Q: The target is a YokE-like PH domain-containing protein from Macrococcus.

Target sequence: MIKTACKIKTFNFRIVNFPGELILDTTSQLIIFNPLLEAAVNSHSIPIDEIETYRFKKSILKSKFEIYYRSEWYTFTDFTDENYLKIISYLEEIKDERHLRMT

Starting minibinder: GLYEVFKYILRELFKDFDEDSVELYAAAFVDEVQEDLKRMKRRGMYTERDVKDYISYEIKEFYVKEEGKDISPSYIYEVVEEAFEEAGYEVNN

A model of the two together, with the target as the first chain:
């Protein structure tokens, strides 16, 4: 299980970033976001096999990790450590395994 | 356009930035912001006020990170309003 503190970007009435924890659970095959304050934003649980696409953008301003799931983009930013790189690497490994099996 | 808006804001809020830094960060802000503005438009959040609020939020986060201290949100919003006026920037549909 890999965890990293970060923020989730929202596009409701105002664009703000809410703090929480992004979790890779390899046993249940889920990407989980748990907000620091449950009343401020919903928690999310994303089955890895239902991720349509993901991307990572690194810039001089900030890094963003985005997941496209059920027609919505989930954007995570302000990572407090480099553990998000391990999460991305895991998703890349699964993507490569699925590509190889398509033969 | 947005590039001139961000250059104005960066010159006002970051007095130690030289012109090369202003240009570099303004270009980075334009690249970052354009995608988010498309998502705002899709969700019906594309009034001039919505755009100014968004830019103010992004600038505040950058300021806190860069300067290591907080700043008044109302002051940032005033600088953003001045930037829109000086650049002649209008929010597009």
């Amino acid at each position: 299980m890999i965890k990293t503190a970060c923020k989730i970007k929202t596009f409701n009435f105002r664009i703000v970033n809410f703090p929480g924890e992004l979790i890779l659970d390899t046993t249940s095959q889920l990407i989980i976001f748990n907000p620091l304050l449950e009343a401020a934003v919903n928690s999310h649980s994303i089955p890895i096999d239902e991720i349509e696409t993901y991307r990572f953008k690194k810039s001089i301003l900030k890094s963003k990790f985005e997941i496209y799931y059920r027609s919505e983009w989930y954007t995570f930013t302000d990572f407090t450590d480099e553990n998000y790189l391990k999460i991305i690497s895991y998703l890349e490994e699964i993507k490569d395994e699925r590509h190889l099996r398509m033969t | 356009g947005l590039y001139e808006v961000f250059k104005y804001i960066l010159r006002e809020l970051f007095k130690d930035f030289d012109e090369d830094s202003v240009e570099l960060y303004a270009a980075a802000f334009v690249d970052e912001v354009q995608e988010d503005l498309k998502r705002m438009k899709r969700r019906g959040m594309y009034t001039e006020r919505d755009v100014k609020d968004y830019i103010s939020y992004e600038i505040k986060e950058f300021y806190v990170k860069e300067e290591g201290k907080d700043i008044s949100p109302s002051y940032i919003y005033e600088v953003v309003e001045e930037a829109f006026e000086e650049a002649g920037y209008e929010v597009n549909n």

A: Every structure and outcome here is a computed prediction, with nothing measured in a lab.

Q: The binder's Asp36, in helix 2, forms a salt bridge with target Lys9 and rests against Phe11. Would the D36F variant outcompete the starting design?

A: No, it is predicted to lose badly. No reliable binding pose emerges, perhaps because the bulky ring cannot balance the lysine's charge.

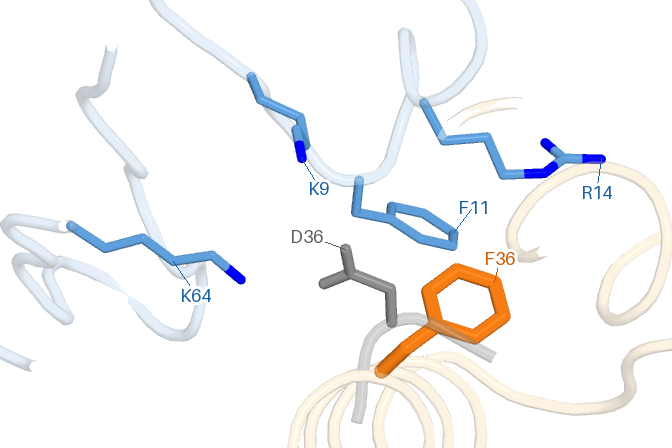
D36F near target Lys9, Phe11, Arg14 and Lys64, with the old side chain gray, the new one orange and target residues blue. The close-ups each come from a single predicted structure, whose polar contacts are dashed; only those that persist from model to model count as bonds in the text.

Q: Binder Tyr25 touches target Ile60 and Leu61, binder Arg43 meets target Phe11 and Glu72, and binder Phe62 also touches that leucine. Is Y25I/R43V/F62V a good or bad idea for binding?

A: Bad; predicted binding drops sharply, and the pose is uncertain. Shorter side chains may fall short of their partners, though no single swap can be blamed.

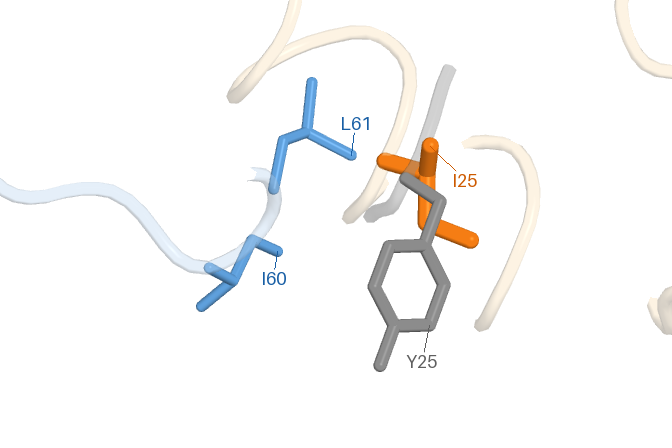
Y25I beside target Ile60 and Leu61.

Q: Does F62L alone, changing that helix 3 contact with target Leu61, reduce affinity?

A: No, predicted affinity stays about the same. Leucine still touches Leu61, so an aromatic ring seems unnecessary. With no gain, the swap is not kept.

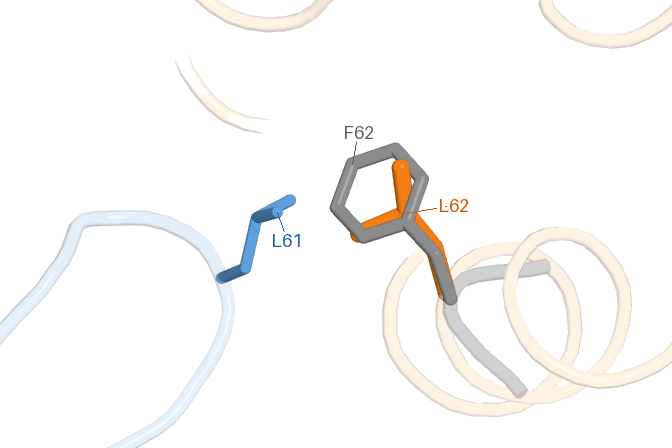
F62L beside target Leu61.

Q: Binder Phe29 touches target Leu61, binder Met40 covers target Phe11 and Ile15, and binder Glu58 pairs with target Lys9 and Lys62. Does F29V/M40V/E58D improve recognition?

A: No, modelled recognition is far worse, with no dependable pose. All three side chains shrink, which could cost both packing and salt bridges.

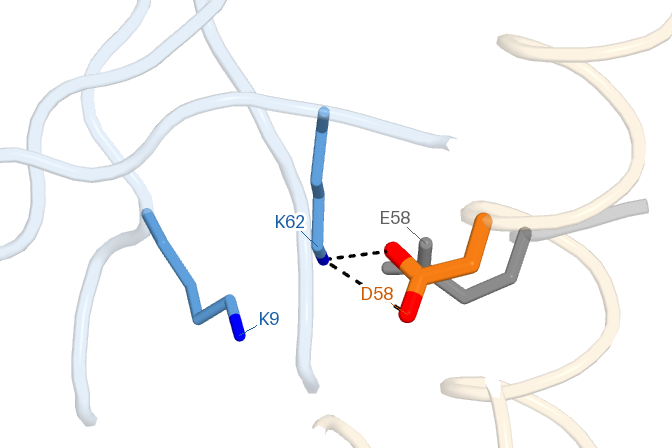
E58D near target Lys9 and Lys62.

Q: Binder Ala28, in helix 2, sits against target Ile60 and Leu61. Would A28L bind less well than the best design so far?

A: Yes, it is expected to bind less well. Leucine touches the same two residues, so the contacts don't explain the loss; the space may suit something small.

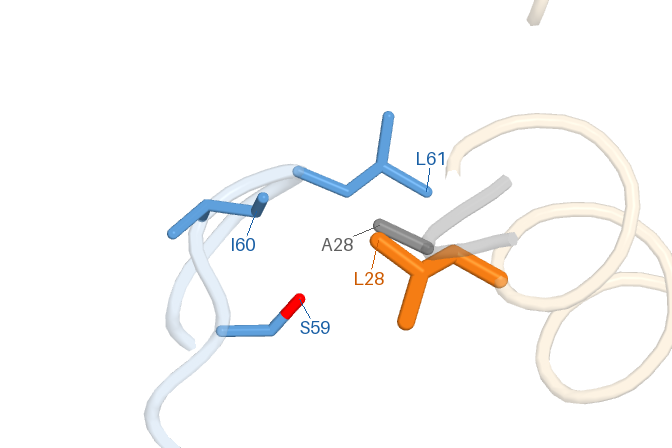
A28L beside target Ser59, Ile60 and Leu61.

Q: Back at binder Asp36, against target Lys9 and Phe11, would D36I outcompete the starting design?

A: No, it is predicted to lose heavily and has no convincing pose. Like phenylalanine, isoleucine removes the negative charge, suggesting that hydrophobic packing cannot replace this salt bridge.

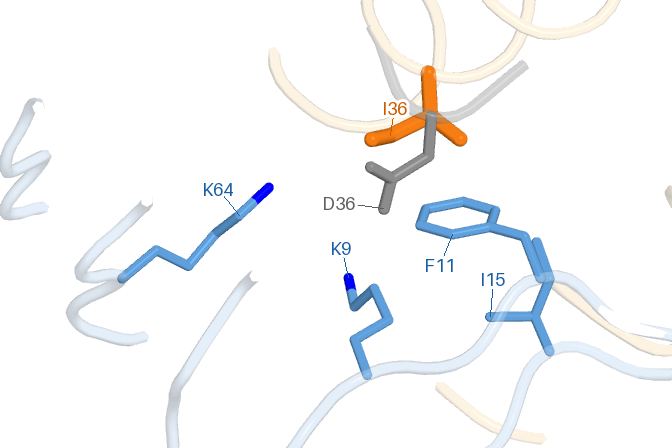
D36I overlaid on the earlier pose, near target Lys9, Phe11, Ile15 and Lys64.

Q: Binder Asp31 has no steady target contact. In helix 3, Tyr54 touches target Ile15, and binder Lys65 hydrogen-bonds to target Leu61's backbone. Is D31Y/Y54F/K65Y a good or bad idea?

A: Bad; computed binding falls steeply. Without a trustworthy pose, the three effects cannot be separated.

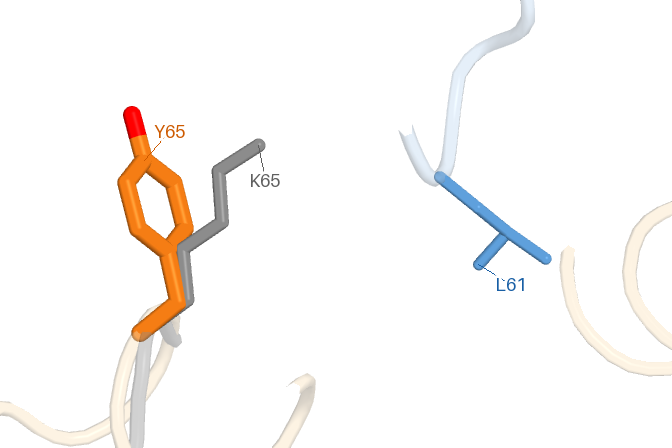
K65Y overlaid on the earlier pose, beside target Leu61.

Q: Binder Glu32, in helix 2, forms salt bridges with target Lys9 and Lys64. Does E32K reduce affinity?

A: Yes, predicted affinity is greatly reduced, and the binder's placement becomes unclear. A positive charge among those lysines probably turns attraction into repulsion.

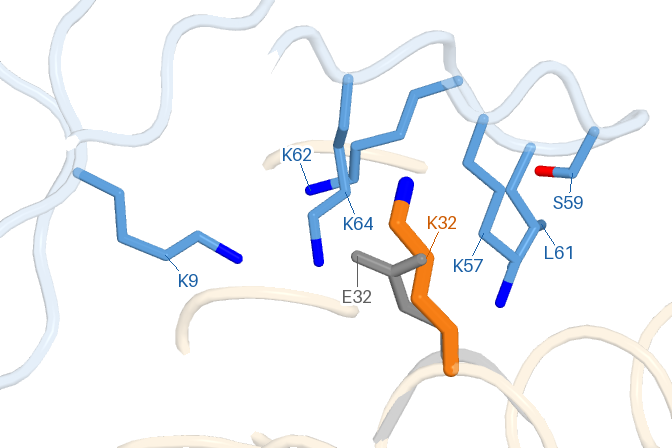
E32K overlaid on the earlier pose, near target Lys9, Lys57, Lys62 and Lys64.

Q: Does D31Y alone, at that helix 2 position without a steady target partner, improve recognition?

A: No, modelled recognition worsens, and the pose is unreliable. No lost contact explains it, though a less negative binder may be less attracted to this lysine-rich surface.

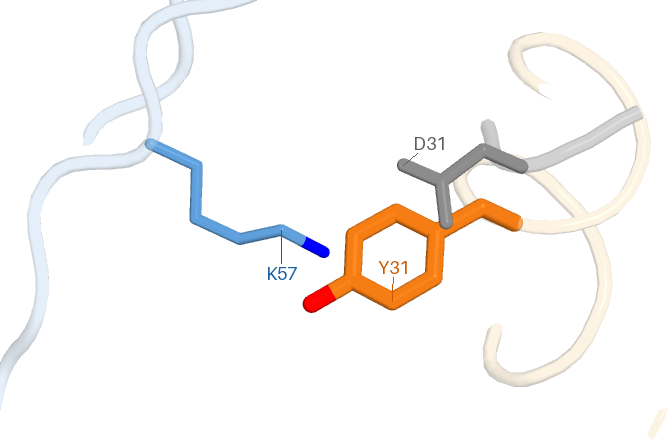
D31Y near target Lys57.

Q: Binder Arg39, in helix 2, touches target Phe11 and Trp73, pairs with Glu66 and hydrogen-bonds to Thr75, close to the target's like-charged Arg55. In helix 3, binder Asp50 has no steady contact and Tyr54 touches target Ile15. Would R39K/D50N/Y54N bind less well?

A: No, it is predicted to bind better, and becomes the best design so far. Lys39 keeps arginine's contacts, though it also nears target Lys64. Binder Asn50 grazes target Ile15, while binder Asn54 touches that isoleucine and adds a hydrogen bond to target Lys9. Binder Glu32 trades target Lys9 for Lys62. The rearranged polar contacts may help, but no swap can take sole credit.

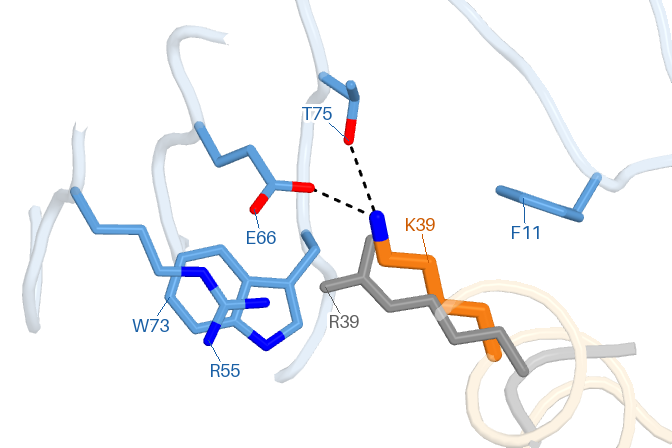
R39K among target Phe11, Arg55, Glu66, Trp73 and Thr75.

Q: With those swaps carried forward, binder Asp36 still meets target Lys9 and Phe11. Would D36P outcompete this design?

A: No, it is expected to lose by a wide margin, with no clear pose. Proline again removes the acid, and probably disrupts helix 2 too.

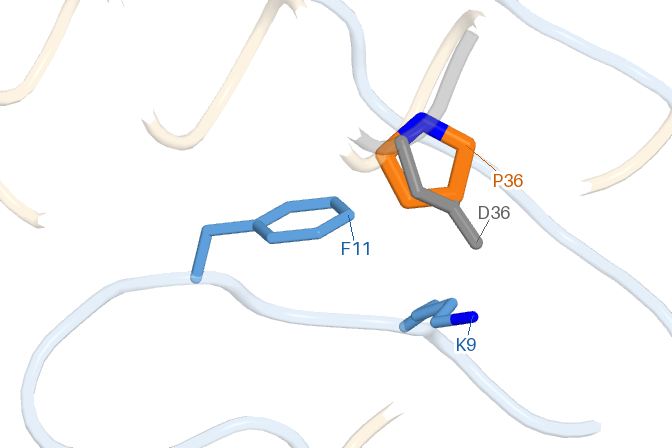
D36P overlaid on the earlier pose, near target Lys9 and Phe11.

Q: Binder Phe29, in helix 2, leans on target Leu61. Is F29W a good or bad idea for binding?

A: Bad; predicted binding plunges, and no credible pose appears. Tryptophan may be too large for this space.

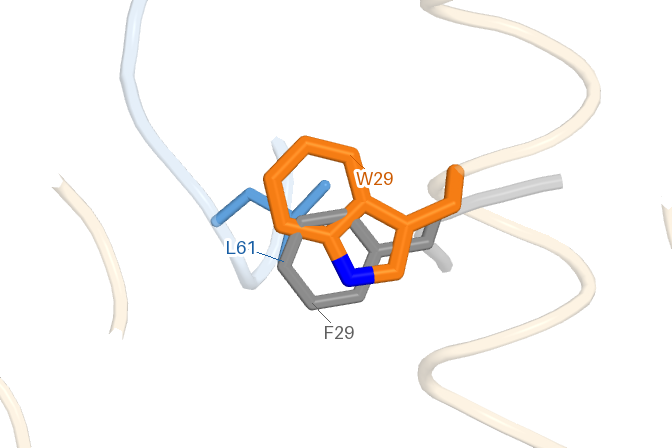
F29W beside target Leu61.

Q: Binder Glu32 now pairs with target Lys62 and Lys64, binder Asp36 with target Lys9, and binder Lys65 bonds to target Leu61's backbone. Does E32Y/D36F/K65V reduce affinity?

A: Yes, computed affinity is far lower, and the pose is unresolved. Losing two acids facing lysines is a likely cause, and D36F was already damaging alone in the starting design.

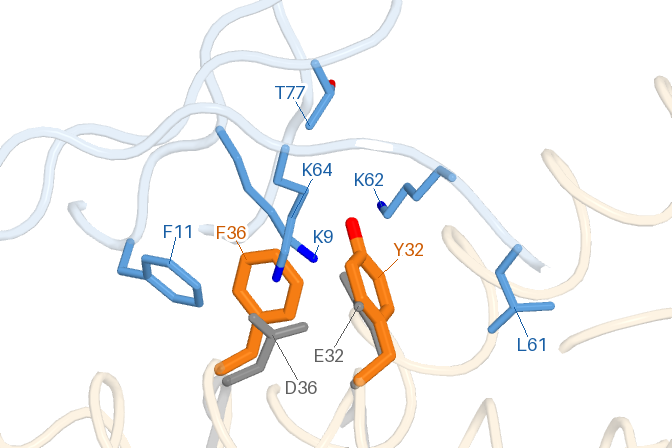
E32Y/D36F overlaid on the earlier pose, near target Lys9, Phe11, Lys62 and Lys64.

Q: Binder Arg42, in helix 2, only brushes target Trp73. Does R42E improve recognition?

A: Yes, predicted recognition improves greatly, making this the best design so far. Glu42 still just skims Trp73, so direct contact doesn't explain it. Elsewhere, binder Glu35 gains a salt bridge to target Lys57, binder Arg43 a hydrogen bond to target Ser71's backbone, and binder Met45 contact with target Phe13. Binder Met40 and Asn54 let go of target Ile15. The charge reversal may suit this positive surface and let the helix settle differently.

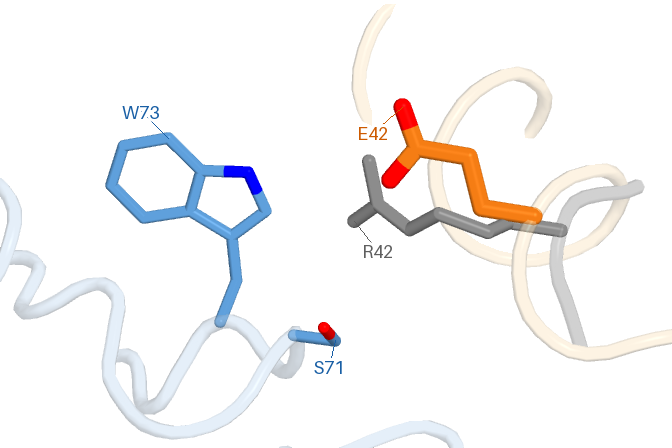
R42E near target Ser71 and Trp73.

Q: Binder Asp20, early in helix 2, makes no lasting target contact. With R42E kept, would D20A bind less well?

A: Yes, less well in the prediction. Ala20 has no steady contact either. Binder Asn50 gains target Ile15, binder Tyr57 moves from that isoleucine to target Asn17, and binder Asn54 loses target Phe11. The cause is unclear, though losing negative charge may again matter.

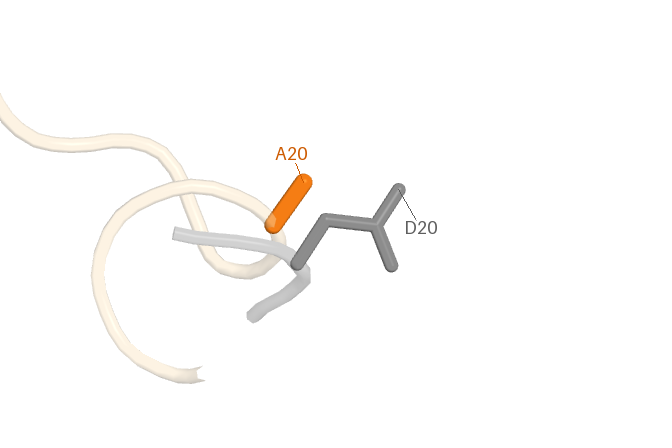
D20A, with no target residue close enough to draw.

Q: Binder Leu24 touches target Ile60, the binder's loop residue Met45 lies along target Phe11 through Ile15, and binder Val64 has no steady contact. Would L24K/M45I/V64I outcompete the best design so far?

A: No, it is predicted to lose. Lys24 still reaches target Ile60 and binder Ile64 gains no partner, but Ile45 keeps only target Phe11 and Ile15. Despite added packing from helix 3, binder Tyr25 loses target Leu61, and binder Arg43 loses hydrogen bonds to target Phe11 and Asn12. Flexible methionine may follow the target's loop better, though that swap isn't isolated.

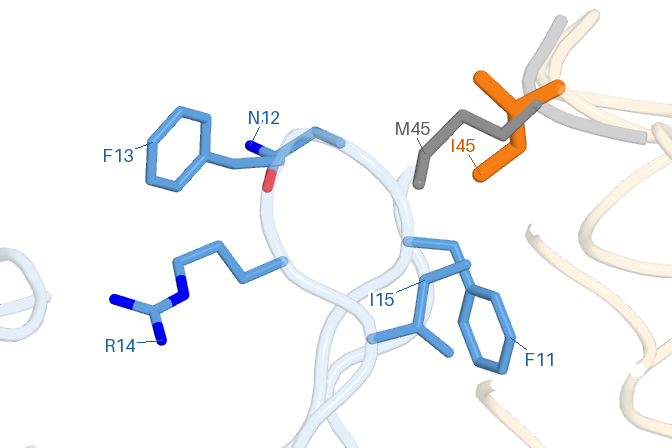
M45I beside target Phe11 through Ile15.

Q: Binder Ala28 touches target Ile60 and Leu61, and binder Glu32 pairs with target Lys62 and Lys64. Binder Glu61, in helix 3, pairs with target Lys7 and Lys62 and hydrogen-bonds to Asn17. Is A28E/E32A/E61D a good or bad idea?

A: Bad; modelled binding drops. Glu28 keeps alanine's contacts, but Ala32 loses both salt bridges. Asp61 keeps target Lys62 and stays near the like-charged Asp78, while losing Lys7 and Asn17. Other contacts shift too, but the thinner charge network is a plausible cause.

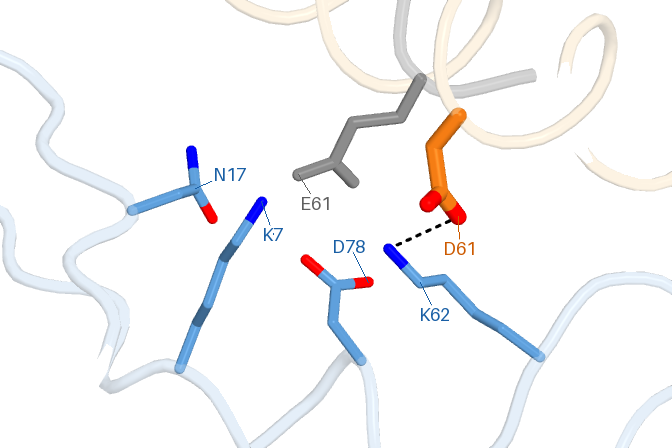
E61D near target Lys7, Asn17, Lys62 and Asp78.

Q: Which design comes out best overall?

A: The one carrying R39K/R42E/D50N/Y54N, which has a confidently modelled interface and is predicted to bind far better than the start.

Final sequence: GLYEVFKYILRELFKDFDEDSVELYAAAFVDEVQEDLKKMKERGMYTERNVKDNISYEIKEFYVKEEGKDISPSYIYEVVEEAFEEAGYEVNN

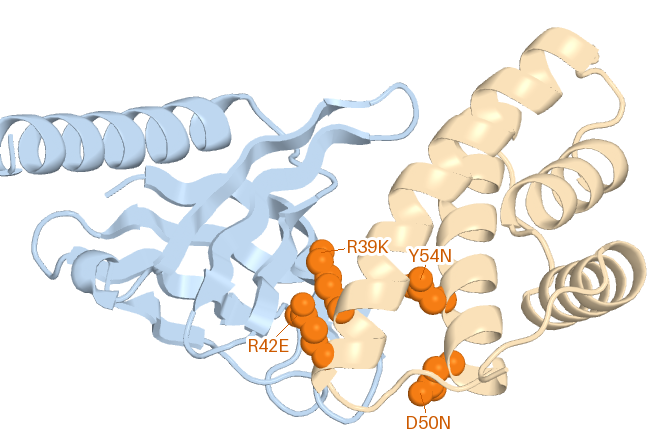
The final complex, with the target pale blue, the binder pale orange and the changed side chains as orange spheres.

Q: What does this target want from a binder?

A: The predictions favor acids facing its basic surface: binder Glu32, Asp36, Glu58 and Glu61 around target Lys7, Lys9, Lys62 and Lys64, and binder Glu35 toward target Arg55 and Lys57. Negative charge also seems useful at binder positions 20, 31 and 42, with little direct contact.

Around target Ile60 and Leu61, they favor fitted hydrophobic side chains: binder Leu24, Tyr25, a small Ala28, Phe29, and phenylalanine or leucine at 62. Binder Lys39, Met40, Arg43, Met45 and Asn54 surround target Phe11, though the swaps at 39, 50 and 54 are supported only as a group.

The predictions argue against replacing binder Asp36 with a nonpolar residue, putting a positive charge at 32, or adding bulk at 28 or 29.